# Design review: an antibody Fv against Cro-like protein

The target, Cro-like protein: MTFNVNRLKAERIAANMTQEEVAERLGKKRTWYAKKESGITNVGVDDLAAIASVLNVTDVSIFFTKNVPETQHLYKKE

The starting Fv, with heavy and light chains each numbered sequentially: VH: QVQLVQSGAEVKKPGASVKVSCKASGYIPPNFVIHWVRQAPGQGLEWMGYINVFFGIAKYNEKFKGKATMTSDTSASTAYMELSSLRSDDTAVYYCAREENKTRALAYWGQGTTVTVSS VL: DIVMTQSPSTLSASVGDRVTITCKASQSIDTKLAWYQQKPGKAPKLLISDASSLQSGVPSRFSGSGSGTEFTLTISSLQPDDFATYFCQQNYGVPWTFGQGTKLEIK

The two are predicted to dock like this:
């Protein structure tokens, strides 16, 4: 299982939120959150729990992909 | 059914403090954010801020910083707002409201708590 | 702060009339606009979210439209239950702000 930053972005867009809105709800700067979503900085467990709450996601397992061969697709349907 | 129940009416003297509670029942979403809105007698609605009940992270309307303090009790599904150094112009009905998930519009409202400040 | 200006402040109308209330934002808020109805002694009730999305249980005679800076609430055929005060509200930016309200009165 690997963390999927593209799923993080997809869930934010589905929630109709900007990166600034998510950061605001977390008491953070937009740039802090943007780095998480781009993969520049890691998403820690506490960060993931708070982000999932803000995005109204109950099942955090959606942010993890099964071990997929080195070829990755931007949007997977499984 | 989603329901927000607020604490009862308060009558206070100038300089006192008051703490209003807002207890949620029914479905509690992962994005559990309670907003506070005031309405002075005969006036419109004024947004005071919000708190994420689970994480205790609050965002204030700058106008109310230093006047209002928002806190939460996660285990009780309850948000609180304390008003300090009360003045007569703090007399108002104070509503709590919860966001609707997709739009973040205020879909669920408490019954309101009347706070009266008089000498 | 994003200033929300409603017009008119008071509207007199008869049962069956089509009424329109407008709300102007001091800057673009995309579609992040809600409409509330409030009757005396009661909490506000959400009617419309996201400029045009009708809330469950709200009669279909209510509709909302607009984007950017100008928004409208329309009641297609006014009913006795619709005499109340109406507020628009933006949730685009903090602080969230309400319009000053429009009182809809029986003529």
């Amino acid at each position: 299982m690997t963390f999927n930053v593209n799923r993080l972005k997809a869930e934010r867009i589905a929630a109709n939120m900007t990166q600034e809105e998510v950061a605001e709800r977390l008491g953070k700067k937009r740039t802090w959150y943007a780095k998480k979503e781009s993969g520049i900085t890691n998403v820690g467990v506490d960060d993931l729990a708070a982000i999932a709450s803000v995005l109204n996601v109950t099942d955090v397992s959606i942010f993890f992909t099964k071990n997929v061969p080195e070829t990755q697709h931007l949007y997977k349907k499984e | 059914q989603v329901q927000l129940v607020q604490s009862g009416a308060e009558v206070k003297k100038p300089g006192a403090s008051v703490k209003v509670s807002c207890k949620a029942s029914g479905y509690i979403p992962p994005n559990f954010v309670i907003h506070w809105v005031r309405q002075a007698p005969g006036q419109g609605l004024e947004w005071m801020g919000y708190i994420n009940v689970f994480f205790g992270i609050a965002k204030y309307n700058e106008k109310f910083k230093g006047k209002a303090t928002m806190t939460s009790d996660t285990s009780a599904s309850t948000a609180y707002m304390e008003l300090s150094s009360l003045r007569s112009d703090d007399t108002a009905v104070y509503y709590c409201a919860r966001e609707e998930n997709k739009t973040r519009a205020l879909a669920y409202w408490g019954q309101g708590t009347t706070v009266t400040v008089s000498s | 702060d994003i200033v929300m200006t409603q017009s008119p402040s008071t509207l007199s109308a008869s049962v069956g009339d089509r009424v329109t209330i407008t709300c102007k934002a001091s800057q673009s808020i995309d579609t992040k606009l809600a409409w509330y109805q409030q009757k005396p002694g009661k909490a506000p009730k959400l009617l419309i979210s996201d400029a045009s999305s009708l809330q469950s249980g709200v009669p279909s005679r209510f509709s909302g439209s607009g984007s950017g800076t100008e928004f409208t609430l329309t009641i297609s055929s006014l009913q006795p239950d619709d005499f109340a005060t109406y507020f628009c509200q933006q949730n685009y930016g903090v602080p969230w702000t309400f319009g000053q309200g429009t009182k809809l009165e029986i003529k």

All structures and outcomes described here are computed predictions, and none has been measured.

## Heavy CDR-H1

The first variant carries heavy P30N. The starting proline rests against target N56 and T58, and its backbone hydrogen-bonds to target S53. Predicted binding with P30N worsens, so the starting design remains the current lead. The variant cannot be placed reliably on the target. Proline's ring may hold the loop in a shape that the more flexible asparagine does not keep.

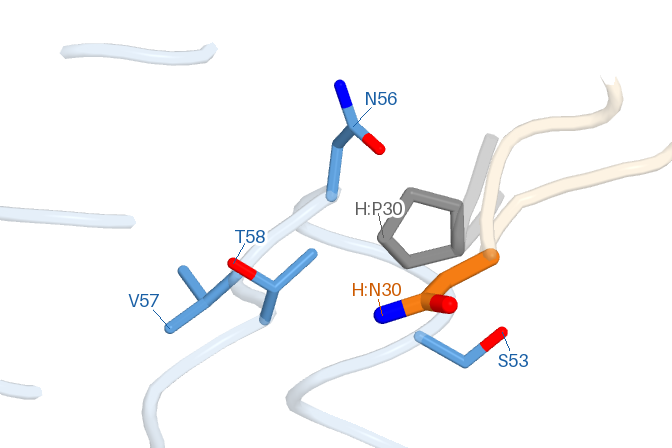
Heavy P30N, with the old side chain in gray, the new one in orange, and target S53, N56, V57 and T58 in blue. In every panel, a dashed line is a polar contact in that particular model; the text goes by what most predictions agree on, which may be fewer bonds.

Heavy P29A replaces the neighboring proline, which only grazes target N56. The P29A variant's predicted affinity for the target decreases, and its bound position is uncertain. So light a contact hardly explains the loss, which may instead reflect a role in shaping the loop.

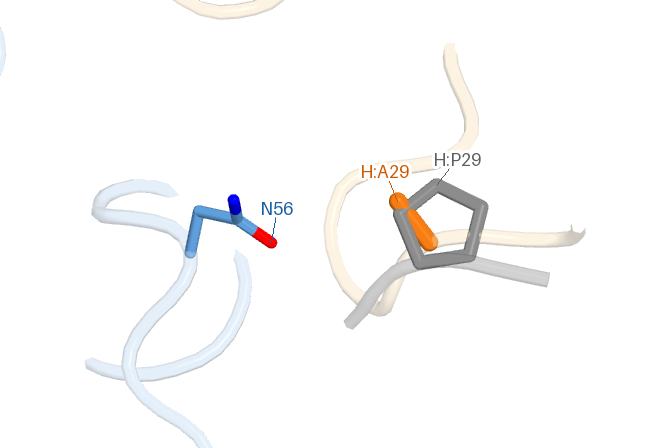
Heavy P29A beside target N56.

## Heavy CDR-H2 and CDR-H3

Heavy Y50N and heavy N101T come together. Heavy Y50 hydrogen-bonds to target E24 and R25 and lies against the latter, while heavy N101 touches target N56. The paired change seems to hurt predicted binding badly, and no dependable complex emerges. Asparagine probably lacks the reach and flat surface of tyrosine, but the effects of the two edits cannot be separated.

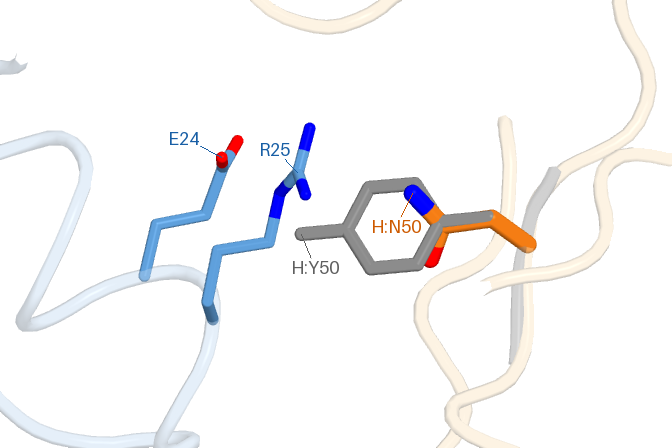
Heavy Y50N near target E24 and R25, with the variant overlaid on the current lead's pose.

## Light CDR-L1

Light K32R exchanges a lysine that hydrogen-bonds to the backbone of target N16. Relative to the current lead, modelled binding improves, and the edit is carried forward. Arginine keeps that bond and adds a salt bridge to target E21. Its broad guanidinium group can likely serve both partners at once more easily than lysine's single amine.

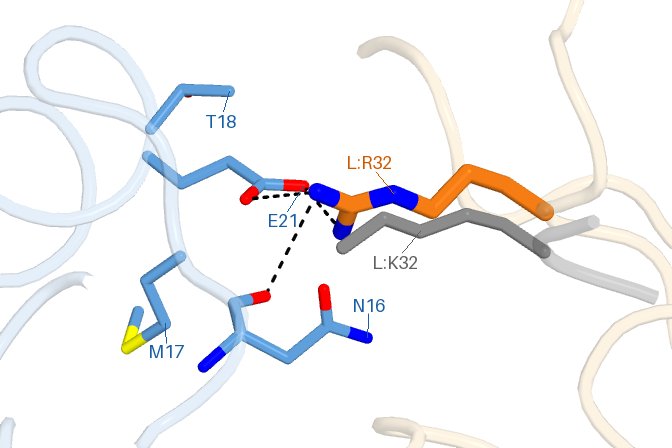
Light K32R with target N16, M17, T18 and E21.

## The tip of heavy CDR-H2

Heavy F55L replaces a phenylalanine that sits against target A50 and S53, on a helix. Predicted binding with F55L improves greatly, and this variant becomes the current lead. Leucine covers the same residues, and contacts appear elsewhere: heavy P30 meets target V57, heavy N52 hydrogen-bonds to target S53, and the backbone of heavy K102 bonds to target N16. The smaller hydrophobic side chain may let the surrounding loops settle closer.

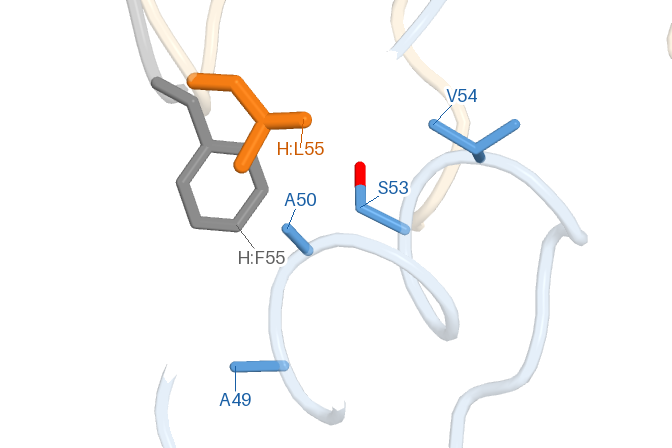
Heavy F55L with target A49, A50, S53 and V54.

## The light chain at target N16 and E21

Light R32E reverses the charge of the arginine that links the backbone of target N16 with target E21. The R32E variant's computed affinity decreases sharply. No reliable bound structure is available, but repulsion between the new glutamate and target E21 is a plausible cause.

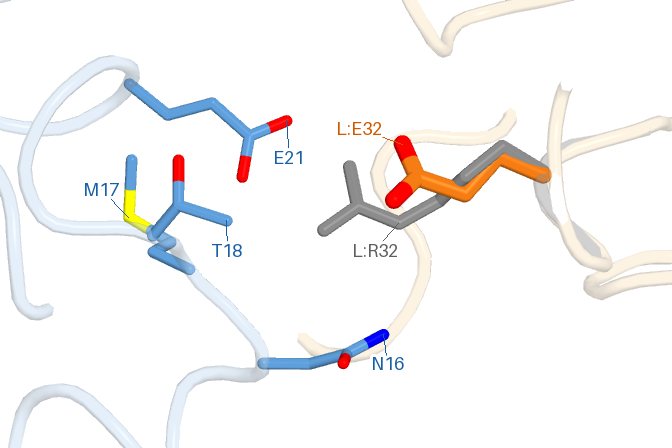
Light R32E near target N16 and E21, with the variant overlaid on the current lead's pose.

Light R32M swaps the same arginine, with its hydrogen bond and salt bridge, for a long neutral side chain. The change seems to hurt predicted binding. Methionine merely brushes target E21, which now pairs with heavy R104, and heavy Y50 loses its hydrogen bond to target E24. Length alone apparently cannot replace arginine's polar end, though a neutral residue costs less than an acidic one.

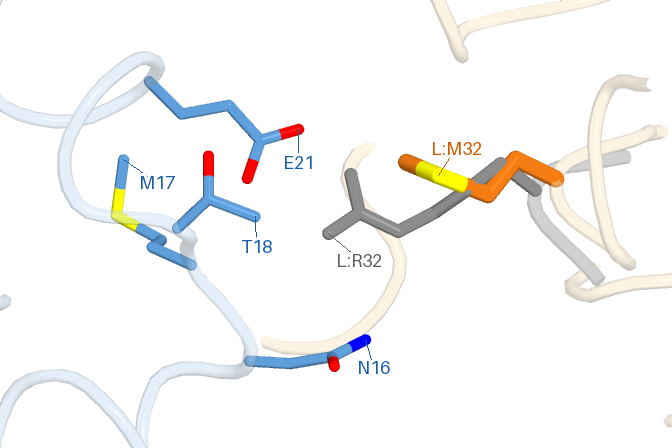
Light R32M with target N16, M17, T18 and E21.

Light R32H and light N91D alter both that arginine and a CDR-L3 asparagine in marginal contact with target E21. Relative to the current lead, expected binding deteriorates severely. Neither new residue holds a steady contact. Heavy Y50 and K102 also lose their hydrogen bonds to target R25 and N16, respectively, and heavy N101 leaves target N56. Histidine is short and mostly neutral, while aspartate adds negative charge near target E21, so either edit could contribute.

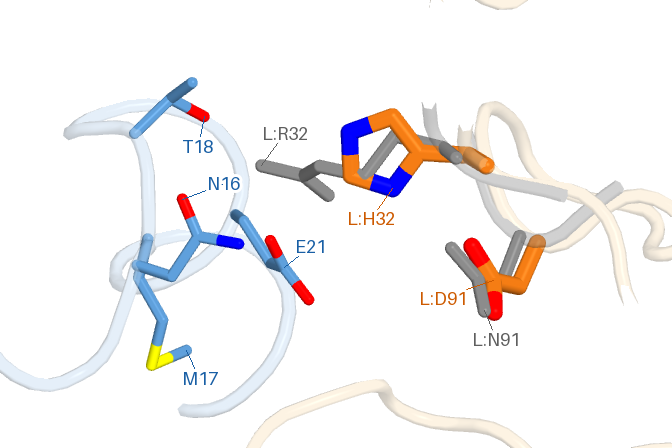
Light R32H and N91D near target N16 and E21.

## Heavy CDR-H2 against the target helices

Heavy I57P replaces an isoleucine that leans on target L26. Predicted binding with I57P worsens greatly. Proline makes no lasting contact, and a gained contact between light V94 and target E24 does not compensate. Lost hydrophobic packing, a distorted backbone, or both may be responsible.

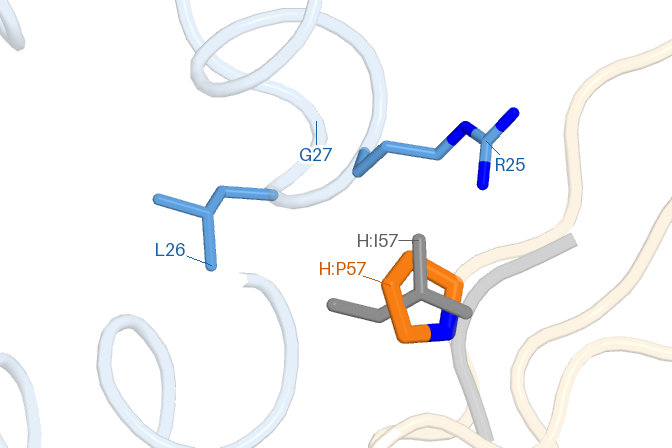
Heavy I57P with target R25, L26 and G27.

Heavy N52D puts a charge on the residue that hydrogen-bonds to target S53. The N52D variant's modelled affinity decreases steeply. Aspartate forms a salt bridge with target R25 instead, and heavy Y50 gains packing against target E24. Heavy N31 gains hydrogen bonds to target R25 and the target V54 backbone, but loses its backbone bond to target S53 and its packing against V54. Heavy P30 also leaves target V57. The new charge pair may pull the loops out of a more favorable arrangement.

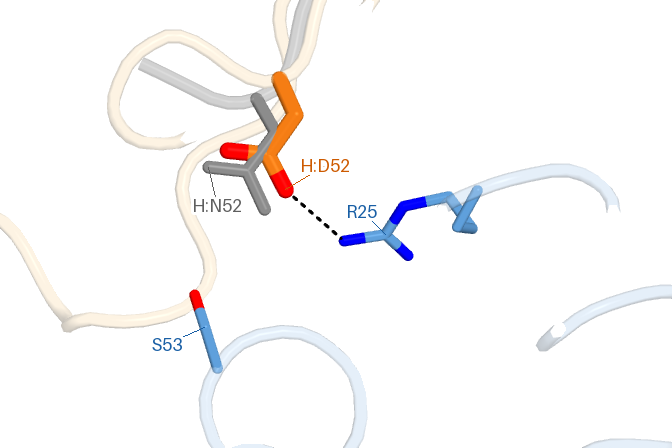
Heavy N52D with target R25 and S53.

## Heavy CDR-H1 and its neighboring loops

Heavy N31T changes an asparagine that touches target V54 and N56, and whose backbone hydrogen-bonds to target S53 and N56. The change seems to hurt predicted binding severely. Threonine keeps the contacts with target N56 and bonds through its side chain to the backbones of target S53 and N56. However, the backbone-to-backbone bond with target S53 and the packing against target V54 disappear. A side chain that branches so near the main chain may fit poorly here.

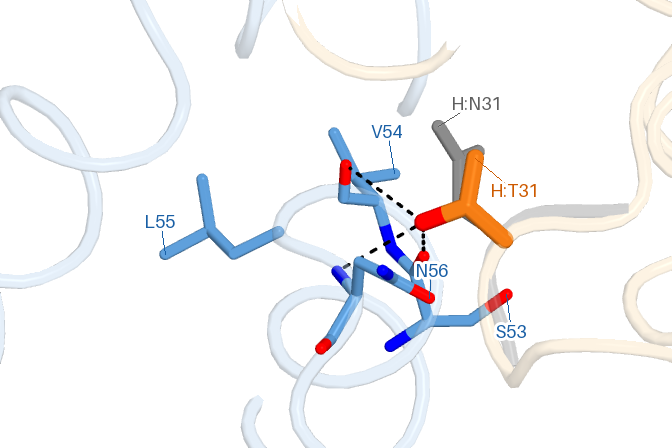
Heavy N31T with target S53, V54, L55 and N56.

Heavy V33I is paired with heavy Y50M. The valine only skims target R25, while the tyrosine lies against it and hydrogen-bonds to both it and target E24. Relative to the current lead, computed binding deteriorates greatly, leaving the complex poorly defined. Methionine lacks the ring and hydroxyl that make those contacts, although the larger isoleucine could also contribute.

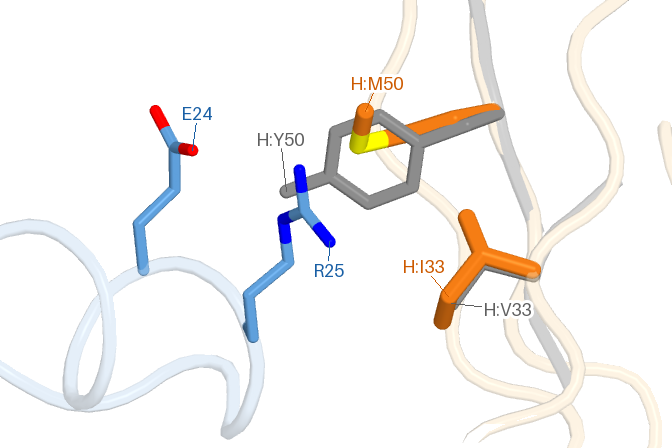
Heavy V33I and Y50M near target E24 and R25, with the variant overlaid on the current lead's pose.

Heavy N31Q and heavy N101P replace two asparagines that touch target N56, the first also engaging target S53 and V54. Predicted binding with this pair improves, and both edits join the current lead. Both new residues stay against target N56. Glutamine keeps the backbone bond to it and hydrogen-bonds to the backbone of target V54 rather than S53. Heavy R104 loses its bond to the target A15 backbone. Glutamine's reach or proline's stiffening of CDR-H3 could explain the gain, but neither edit is tested alone.

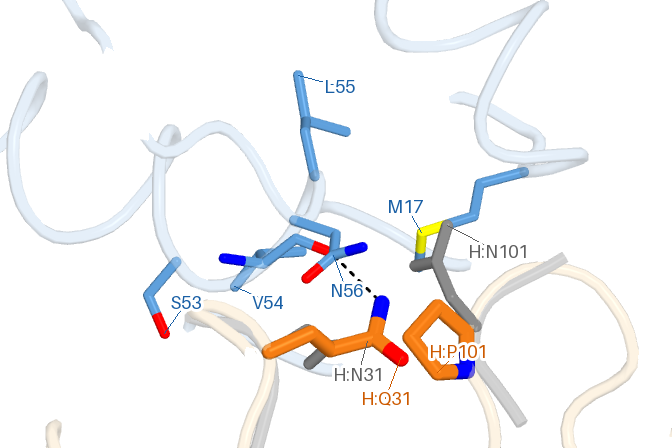
Heavy N31Q and N101P with target M17, S53, V54 and N56.

## Heavy CDR-H3 and the CDR-H2 tip

The next variant combines heavy L55N and heavy R104Q. The leucine rests on target A50 and S53, and the arginine hydrogen-bonds to the target N16 backbone while lying near the like-charged target R25. This variant's predicted affinity decreases sharply, with no trustworthy placement on the target. Any relief of repulsion is probably outweighed by losing the hydrophobic contact, the arginine's interactions, or both.

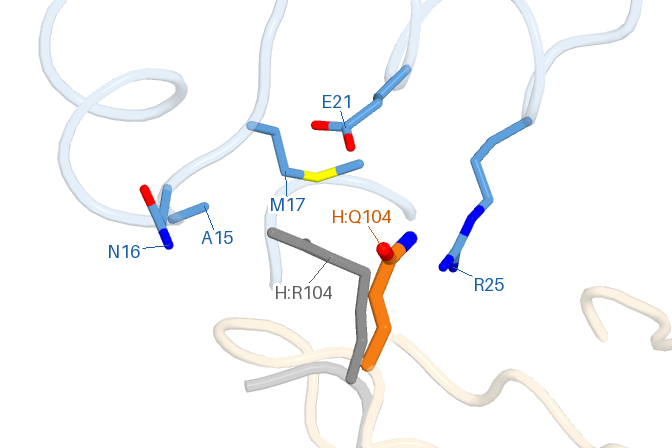
Heavy R104Q with target A15, N16, M17, E21 and R25.

Heavy K102M and heavy R104D replace two basic residues that hydrogen-bond with target N16. The lysine does so through its backbone and also touches target A15. The double change seems to hurt modelled binding greatly, and the bound geometry is unresolved. A more negative loop may be unwelcome near target E21, though neither edit can be singled out.

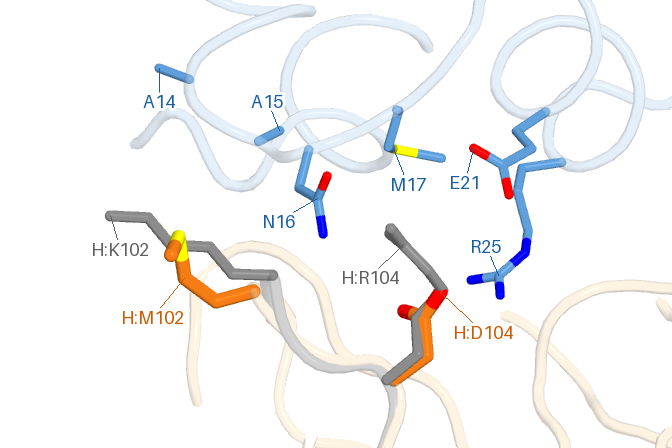
Heavy K102M and R104D near target A15, N16, E21 and R25, with the variant overlaid on the current lead's pose.

## Heavy CDR-H1 at target V54

Heavy Q31M replaces the glutamine that hydrogen-bonds to the target V54 backbone and rests against target N56. Relative to the current lead, predicted binding persists about unchanged, and glutamine stays. Methionine keeps the backbone bond to target N56 and lies along target S53, V54 and N56. The added packing may offset the lost side-chain hydrogen bond.

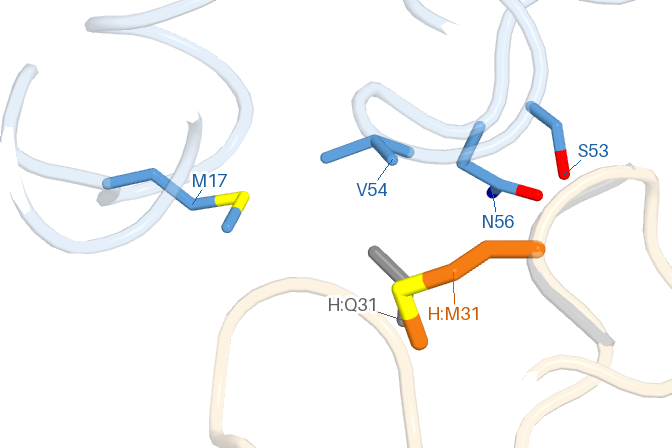
Heavy Q31M with target M17, S53, V54 and N56.

## The whole interface

The best design carries light K32R and heavy N31Q, F55L and N101P. It is predicted to bind far better than the start, with a confidently modelled interface.

Its sequence: VH: QVQLVQSGAEVKKPGASVKVSCKASGYIPPQFVIHWVRQAPGQGLEWMGYINVFLGIAKYNEKFKGKATMTSDTSASTAYMELSSLRSDDTAVYYCAREEPKTRALAYWGQGTTVTVSS VL: DIVMTQSPSTLSASVGDRVTITCKASQSIDTRLAWYQQKPGKAPKLLISDASSLQSGVPSRFSGSGSGTEFTLTISSLQPDDFATYFCQQNYGVPWTFGQGTKLEIK

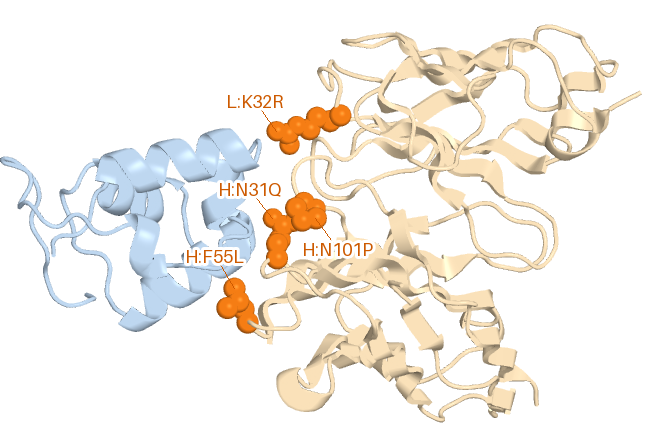
The final complex, with the target in pale blue, the binder in pale orange, and side chains that differ from the start as orange spheres.

At target N16 and E21, the predictions favor arginine at light 32, which engages both. Against target A50 and S53, they favor leucine over the bulkier phenylalanine at heavy 55, with a neutral hydrogen-bonding asparagine at heavy 52. Hydrophobic heavy I57 suits target L26. Along target S53 to T58, they favor prolines at heavy 29 and 30, followed by a side chain unbranched near the backbone. Glutamine and methionine serve about equally there when heavy P101 is present.

Heavy Y50, K102 and R104 appear worth keeping, though the evidence comes only from paired edits. Heavy E99, which forms a salt bridge with target R25, and heavy K59, which touches target E24, remain untested.

The predictions disfavor acidic residues facing target E21, aspartate at heavy 52 despite its salt bridge, threonine at heavy 31 and proline at heavy 57.